Designing a minibinder against an oomycete dihydrofolate reductase-thymidylate synthase

Let's begin with a tyrosine. It sits on a strand of our target, where a helix and a strand of the binder both come to meet it. That target is the bifunctional dihydrofolate reductase-thymidylate synthase of an oomycete, possibly just one domain of it.

Here is the target sequence: MSPRRLPVSLIAACSVNRVIGKQGRLPWNLPADWAFFSTATQNQVLVVGRRSFEEFDEPIPNRHTIVVSSTLQKLQVDATNARWPSVQFARTLEQALQLANTDPQYRNCNRVFVGGGERLYKEAMDSEVADSCYVSRVHQYITDGDTFFPEWTEQFPNLTYSAKTNGGRSIRCV

And here is our starting 82-residue minibinder: MTEEEKKAAKEYRKLIKKLYKEFKKENPEATFLDFIDSPEFIKLQKEADKENFERIVHAIAGEMAAEEQDEDLEFLHLDKDN

Predicted complex (target, then binder):
């Protein structure tokens, strides 16, 4: 069987000042962002860092999750796999991508999404492995954020699609 | 966007609105988030993916959810190459 290489995309929601989190949590609850994320990543490979994985009580359903952690311990992997046998682990983003391209459980996936957190996004940007990015820009300024999405415009200069919501506030003169 | 993508966006927006309206007839208390998990929407996504328009459908889904919730978001897709 010939080797294959899935396209790789970053996917993130960030504030106007690129905040993605505060104290291990999203600083917002935005159904529209979830709709964008959910429809984009459904049935695809989703690569996340350990902190992002542990933020939820269970892996997001209908995704093929690979968890990246440089400090993997066999006991923790075994405990996770006892509940979710298909969740895979890698020590680096490069290893996660190699799994996505070679493991038969991903044969029907069309894309790898890198879903954060901050360290994983930076690893992807520094190694230039991503082909594109999906960004939800939340029109809020967050003053007390502690994790950030990297500035993306140098590596991803070609805007291929954009949409603004009419449900939010447009510029108004009062 | 290309002219092909602009045309597809118009057609998908119309189709998604129609399907959501029908979904709400059978589910009067449903939100758009309930609809995106429906068999009808998932089928539409699969067809869009085959035509390489999945990004458009994802953005429309976010847009419609944001309008329903009065949210202020901008959805972007960007790549490395021309």
């Amino acid at each position: 069987m010939s080797p294959r290489r899935l396209p790789v995309s970053l996917i993130a929601a960030c504030s106007v000042n690129r905040v993605i989190g505060k104290q291990g949590r999203l600083p917002w609850n935005l159904p529209a962002d979830w709709a964008f994320f959910s429809t984009a990543t459904q049935n695809q490979v989703l690569v996340v860092g350990r902190r992002s994985f542990e933020e939820f009580d269970e892996p997001i359903p209908n995704r093929h999750t690979i968890v990246v952690s440089s400090t993997l311990q066999k006991l923790q992997v075994d405990a996770t796999n006892a509940r979710w046998p298909s969740v895979q682990f890698a020590r680096t983003l490069e290893q996660a991508l190699q799994l996505a391209n070679t493991d038969p459980q991903y044969r029907n996936c069309n894309r790898v999404f890198v879903g954060g957190g901050e360290r994983l996004y930076k690893e992807a940007m520094d190694s230039e492995v991503a082909d594109s990015c999906y960004v939800s820009r939340v029109h809020q300024y967050i003053t007390d954020g502690d994790t950030f999405f990297p500035e993306w415009t140098e590596q991803f200069p070609n805007l291929t699609y954009s949409a603004k919501t009419n449900g939010g506030r447009s510029i108004r003169c009062v | 966007m290309t002219e092909e993508e602009k045309k597809a966006a118009k057609e998908y927006r119309k189709l998604i609105k129609k399907l959501y309206k029908e979904f709400k007839k059978e589910n009067p208390e449903a939100t758009f988030l309930d609809f995106i998990d429906s068999p009808e929407f998932i089928k539409l996504q699969k067809e869009a993916d085959k035509e390489n328009f999945e990004r458009i459908v994802h953005a429309i889904a976010g847009e419609m959810a944001a309008e329903e919730q009065d949210e202020d978001l901008e959805f972007l897709h960007l790549d490395k190459d021309n």

Every structure and outcome I describe is computed, and none is measured. We compare each mutant with the baseline, meaning the best design so far. Mutations are always in the binder.

We start with p.Gln45Tyr/p.Asp72Ser. Gln45, in helix 3, hydrogen-bonds to the backbone of target Thr39, and Asp72, on the strand, bonds to and rests against target His139. Placed in the baseline, the pair leaves predicted binding about where it was. Tyr45 loses the bond but still touches Thr39, while Ser72 keeps its bonds to His139. Neither original side chain seems essential, and the baseline stays.

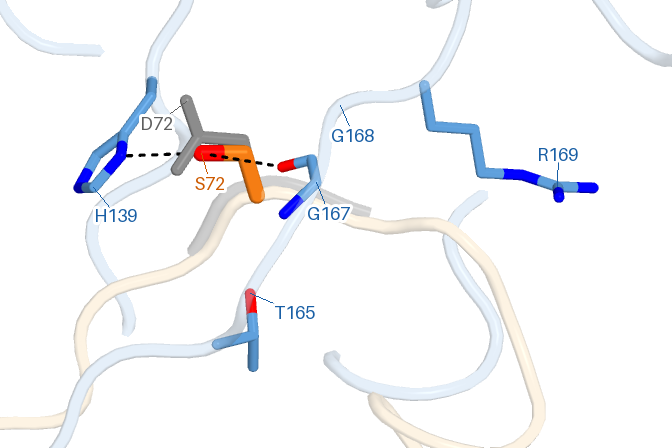
Here is p.Asp72Ser near target His139, with the old side chain gray, the new one orange and target residues blue. The close-ups each come from a single predicted structure, whose polar contacts are dashed; the text follows the consensus of the predictions, so the two can differ.

Now take p.Glu54Arg/p.Leu78Lys. Glu54, in helix 4, grazes target Arg111, while the strand's Leu78 nestles among target Cys133, Trp152, Phe156 and Leu159. By the model's reckoning, this mutant binds more weakly than the baseline. No reliable pose emerges, but I suspect the cost of burying a charge among hydrophobic groups.

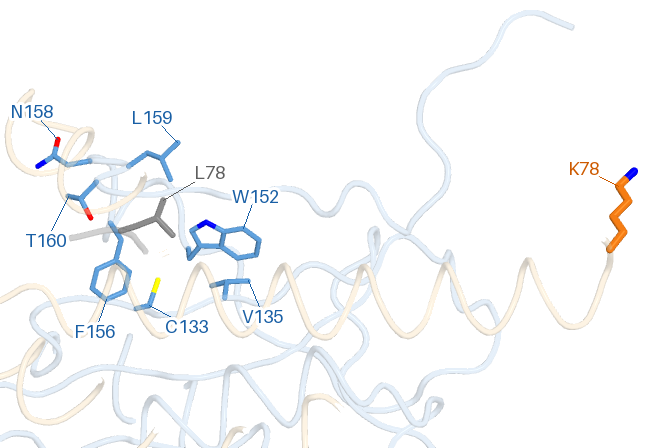
Laid onto the baseline pose, p.Leu78Lys appears with target Trp152, Phe156 and Leu159.

In p.Phe75Asp/p.Asn82His, we replace a strand phenylalanine lying against target Ala32, Phe36 and Ser136, and a terminal asparagine that brushes target Asn158. With these changes, predicted affinity decreases. The model cannot place this mutant with confidence; plausibly, a carboxylate is a poor substitute for a ring on a largely nonpolar patch.

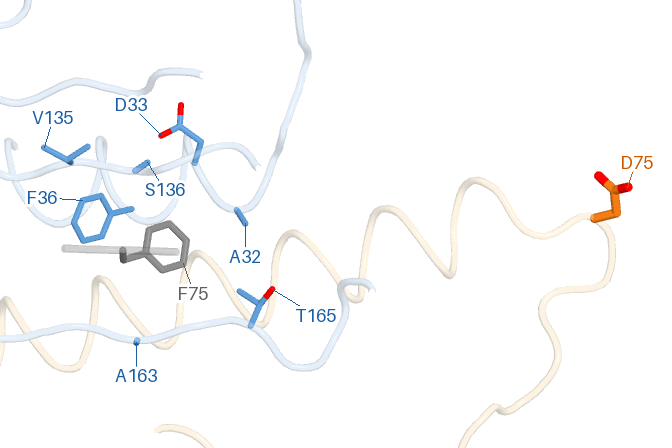
Laid onto the baseline pose, p.Phe75Asp appears with target Ala32, Phe36 and Ser136.

Next, p.Glu74Asp/p.Phe75Gln changes that same ring and its neighbor Glu74, which pairs with the backbone of target Arg137 and touches target Lys164. The pair shifts predicted binding unfavorably. Again we have no trustworthy pose. Glutamine is neutral, so losing the ring may be costly even without adding a charge, though Asp74 could contribute.

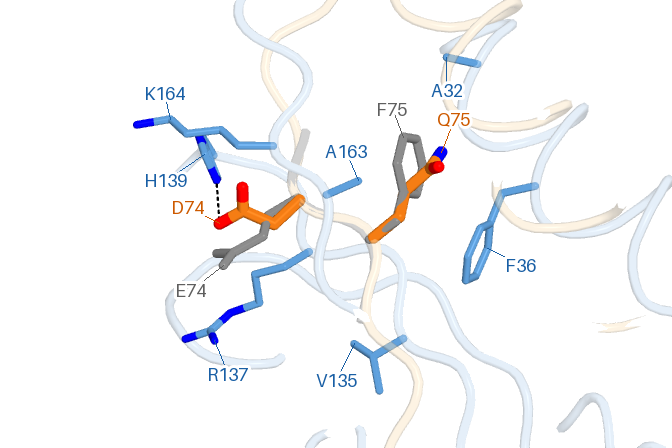
We see p.Glu74Asp/p.Phe75Gln with target Phe36, Arg137 and Lys164.

Consider p.Asp70Ser/p.Asn82Thr, at loop positions that skim the target, Asp70 at Gly167 and Gly168, and Asn82 at Asn158. The model rates this about as good a binder as the baseline, which we keep. Ser70 settles against Gly167 and Thr82 finds no lasting contact, suggesting both positions are peripheral.

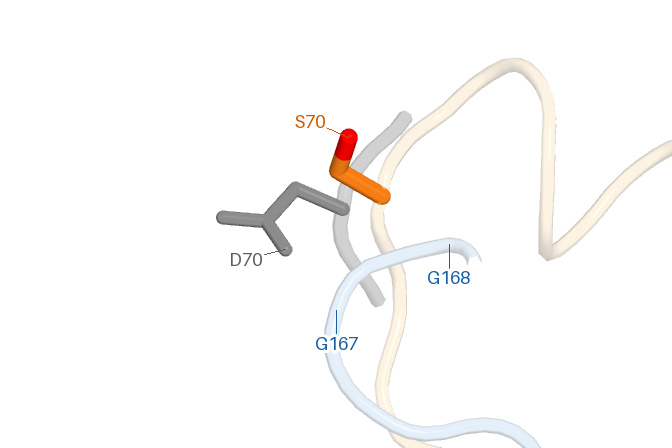
This is p.Asp70Ser beside target Gly167 and Gly168.

With p.Gln45Asn/p.His77Ile, we revisit the glutamine at target Thr39 and replace a strand histidine that bonds to target Ser132 and Thr160 and touches Tyr134. Predicted affinity increases greatly, and this becomes our baseline. Asn45 keeps the Thr39 bond and adds one to target Gln42. Ile77 preserves the backbone pairing and lies against target Tyr134 and Tyr161, our opening tyrosine. Isoleucine favors strands and probably suits those rings, but either mutation could carry the gain.

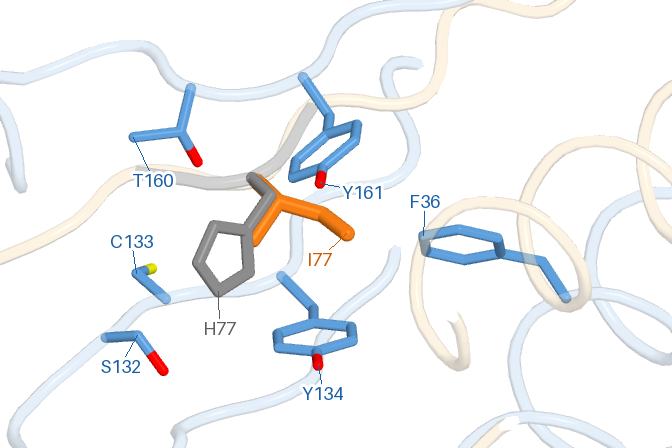
Here p.His77Ile appears with target Ser132, Tyr134 and Tyr161.

Now we try p.Glu71Leu/p.Asp79Met. Glu71, in the loop before the strand, touches target Leu30 and Pro31 and bonds to the backbone of Ala32; Asp79, on the strand, pairs with target Asn158. These mutations shift predicted binding very unfavorably. Met79 keeps its pairing, but Leu71 retains only the Leu30 contact. A carboxylate can cap exposed backbone amides at the start of a helix, where target Ala32 sits, and losing that may be the problem.

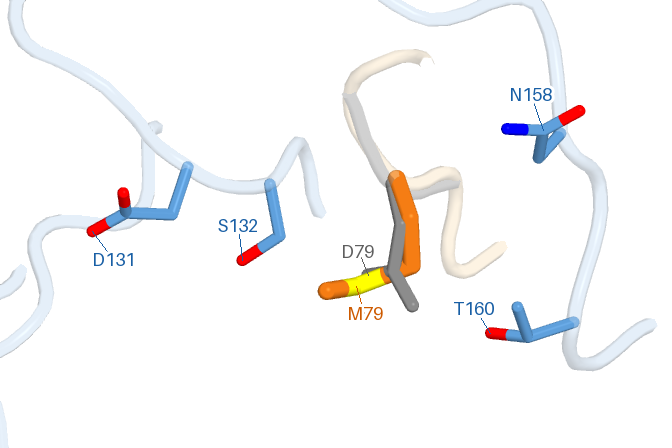
We see p.Asp79Met with target Ser132, Asn158 and Thr160.

In p.Ile36Thr/p.Glu63Asp, the isoleucine of helix 2 covers target Ala35 and Thr39, and the glutamate of helix 4 touches target Ala163. The model judges this a weaker binder than the baseline. Thr36 keeps only a backbone bond to target Gln42, and Asp63 scarcely reaches the target. Both side chains may simply be too small.

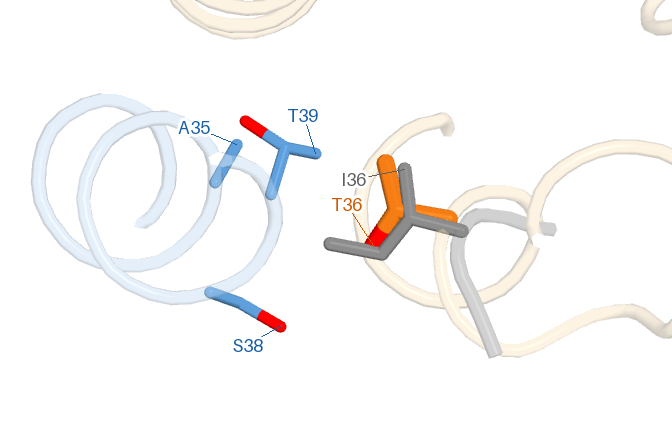
This is p.Ile36Thr near target Ala35, Ser38 and Thr39.

Take p.Arg55Gly/p.Phe75Ile. Arg55, in helix 4, bonds to target Thr160 but sits near the like-charged target Arg111; Phe75 spreads over the patch around target Phe36. Affinity is expected to decrease. Gly55 makes no steady contact, and the Ile75 side chain reaches only Phe36. Hydrophobicity alone may not replace the ring, although glycine could also loosen the helix.

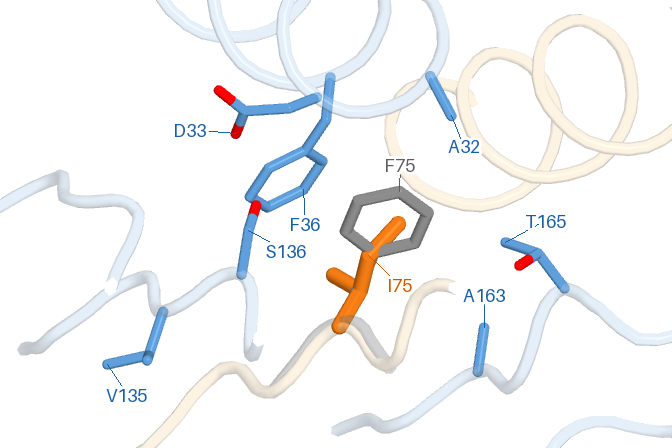
Here p.Phe75Ile appears with target Ala32, Phe36, Ser136 and Thr165.

Next comes p.Phe41His/p.Leu76Met. Phe41, in helix 3, leans on target Thr39, and the strand's Leu76 on target Arg137 and Leu159. The pair shifts modelled binding unfavorably. His41 trades its contact for a bond to target Gln42, Met76 trades Arg137 for target Val135, and binder Ile36 also leaves Thr39. Perhaps a new polar bond cannot repay the lost nonpolar cover.

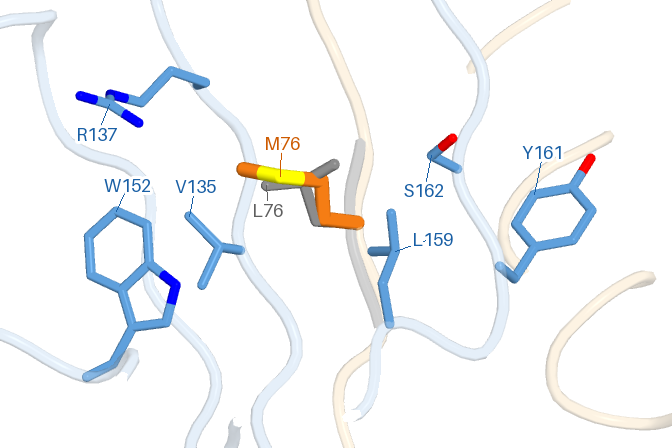
We see p.Leu76Met with target Val135, Arg137 and Leu159.

Consider p.His58Gln/p.Glu71Met. His58, in helix 4, lies against target Phe36, Thr39 and Ala40 and bonds to the Thr39 backbone, as Glu71 does to that of target Ala32. By the model's reckoning, this is a much weaker binder. Gln58 keeps its packing and Met71 still touches target Leu30, but both those hydrogen bonds vanish, which likely explains the drop.

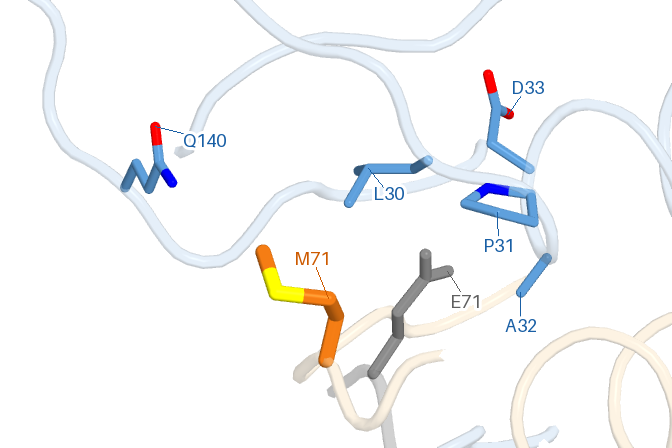
This is p.Glu71Met near target Leu30, Pro31 and Ala32.

With p.Leu33Phe/p.Leu78Phe, we enlarge two leucines: Leu33, in helix 2, against target Pro31, Trp34 and Ala35, and Leu78 against target Trp152, Phe156 and Leu159. Predicted affinity falls sharply. Both rings keep the same partners, so the contacts don't explain it. Crowding is one possibility.

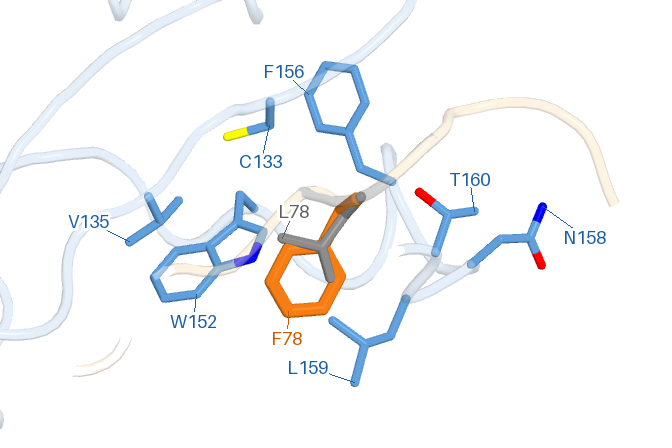
Here p.Leu78Phe appears with target Trp152, Phe156 and Leu159.

Now p.Ile42Asn/p.Leu78Ile changes a helix 3 residue touching target Gln42, along with that leucine by target Trp152. The pair shifts predicted binding very unfavorably. Yet Asn42 adds a bond to target Asn43, and Ile78 keeps its partners while also reaching target Val135 and Asn158. Elsewhere, binder Ile36 leaves target Thr39 and binder Lys80 loses a bond to Asn158. The contacts give no clear answer, though the pocket may prefer leucine's shape.

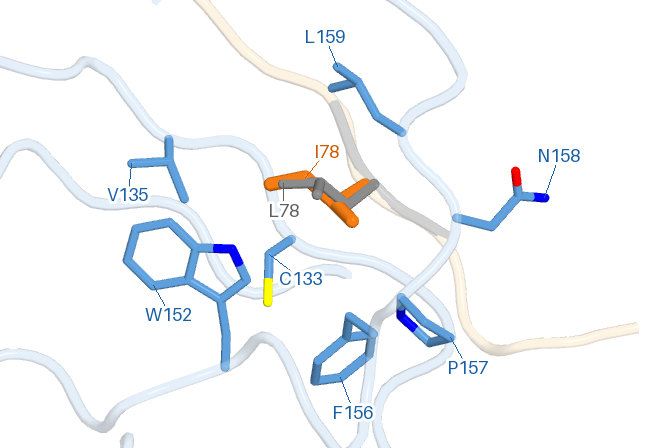
We see p.Leu78Ile with target Val135, Trp152 and Phe156.

In p.Leu73Ser/p.Asp79Asn, both positions lie on the strand. Leu73 contacts target Ala32, Asp33 and Val138, and Asp79 contacts target Asn158 and Thr160. The model finds this a far weaker binder. Ser73 bonds to Asp33 but gives up the leucine's packing, while Asn79 keeps its partners. I suspect the lost packing, though removing the charge at 79 may matter too.

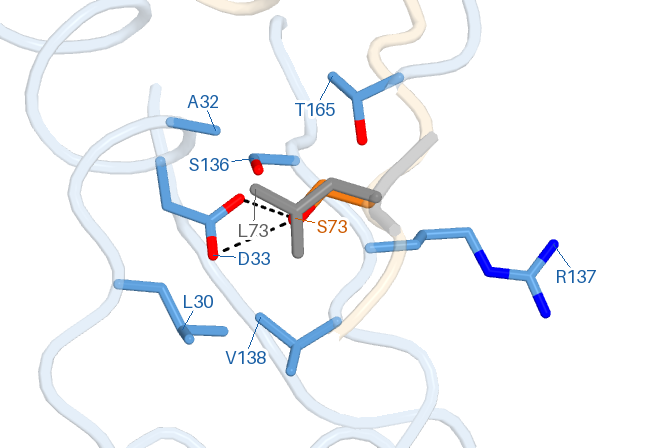
This is p.Leu73Ser near target Ala32, Asp33 and Val138.

Take p.Asp49Glu/p.Gln69Phe. Asp49, in helix 3, bonds to target Gln44 and Asn110, and Gln69, in helix 4, touches target Pro31. Affinity is predicted to rise greatly, and we carry both mutations into the baseline. Their partners are unchanged, but binder His58 now bonds to target Tyr134, and binder Ile56 meets target Tyr161. Glutamate's reach may let the helices settle, and aromatic rings stack well on proline; we cannot separate the effects.

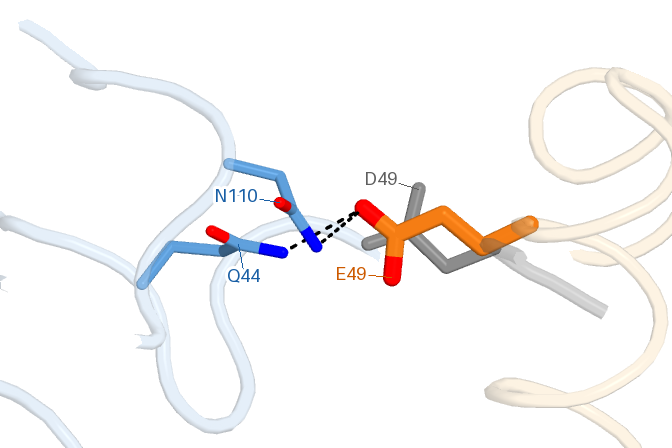
Here p.Asp49Glu appears with target Gln44 and Asn110.

Next is p.Glu5Arg/p.Ala59Ile. Glu5, in helix 1, has no lasting target contact, and Ala59, in helix 4, only grazes target Phe36 and Ala163. The pair shifts predicted binding favorably and joins the baseline. Arg5 bonds to and lies along target Tyr161, while Ile59 reaches target Phe36, Tyr161 and Ile171. Filling that hydrophobic gap and engaging the tyrosine may both help.

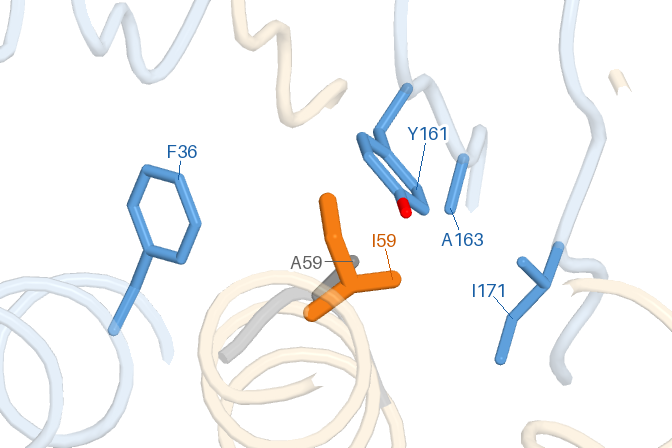
We see p.Ala59Ile with target Phe36, Tyr161 and Ile171.

Consider p.Leu33Ile/p.Glu71Val. Leu33 rests on target Pro31, Trp34 and Ala35, and Glu71 lies along target Leu30 through Ala32. By the model's reckoning, this mutant binds more weakly than the baseline. Ile33 keeps its partners, but Val71 holds only a backbone bond to target Thr165, again pointing to the missing Ala32 bond.

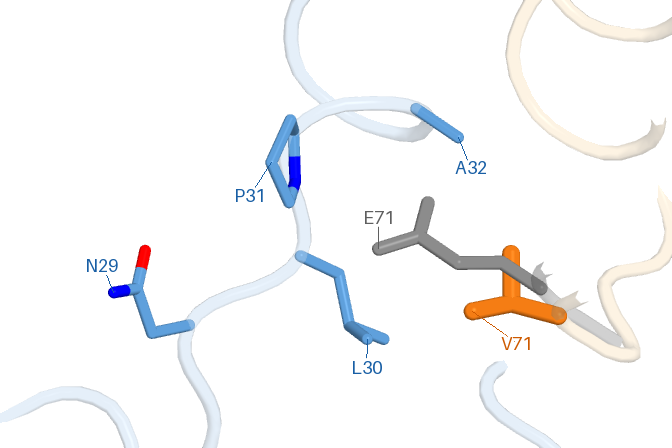
This is p.Glu71Val near target Leu30, Pro31 and Ala32.

Our best design overall, then, carries p.Glu5Arg/p.Gln45Asn/p.Asp49Glu/p.Ala59Ile/p.Gln69Phe/p.His77Ile. It ranks far above the start in predicted binding, and its interface is modelled with confidence.

Here is its sequence: MTEERKKAAKEYRKLIKKLYKEFKKENPEATFLDFIDSPEFIKLNKEAEKENFERIVHIIAGEMAAEEFDEDLEFLILDKDN

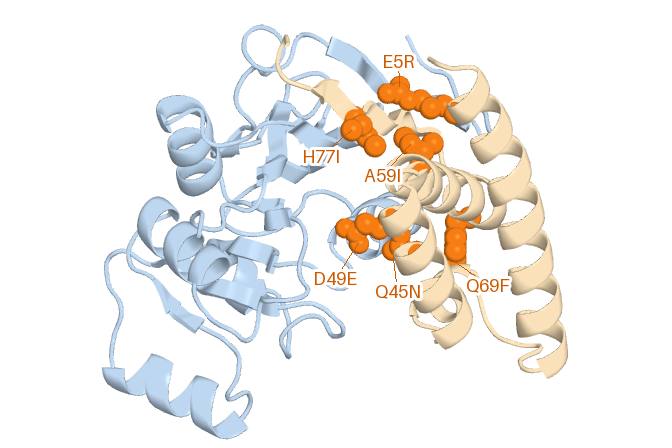
The whole complex shows the target in pale blue, the binder in pale orange, and side chains that differ from the start as orange spheres.

So what does this target want? Our mutations come in pairs, so each single-position preference is an inference. The predictions favor a binder strand that pairs with target strands on both sides and presents closely fitting hydrophobic groups: leucine at 73, 76 and 78, phenylalanine at 75 and isoleucine at 77. On the binder's helices, they favor nonpolar cover from Leu33, Ile36, Phe41, Ile59 and Phe69.

Around that core, they favor polar side chains with the right reach: binder Glu71 to the backbone of target Ala32, binder His58 and Asn45 to that of target Thr39, binder Glu49 to target Gln44 and Asn110, and binder Arg5 to target Tyr161. Binder positions 70, 72 and 82 appear more forgiving. The predictions argue against putting polar groups in place of the strand's hydrophobic ones, giving up the ring at 75, making 71 nonpolar, or reshaping the leucine at 78, even into another hydrophobic residue.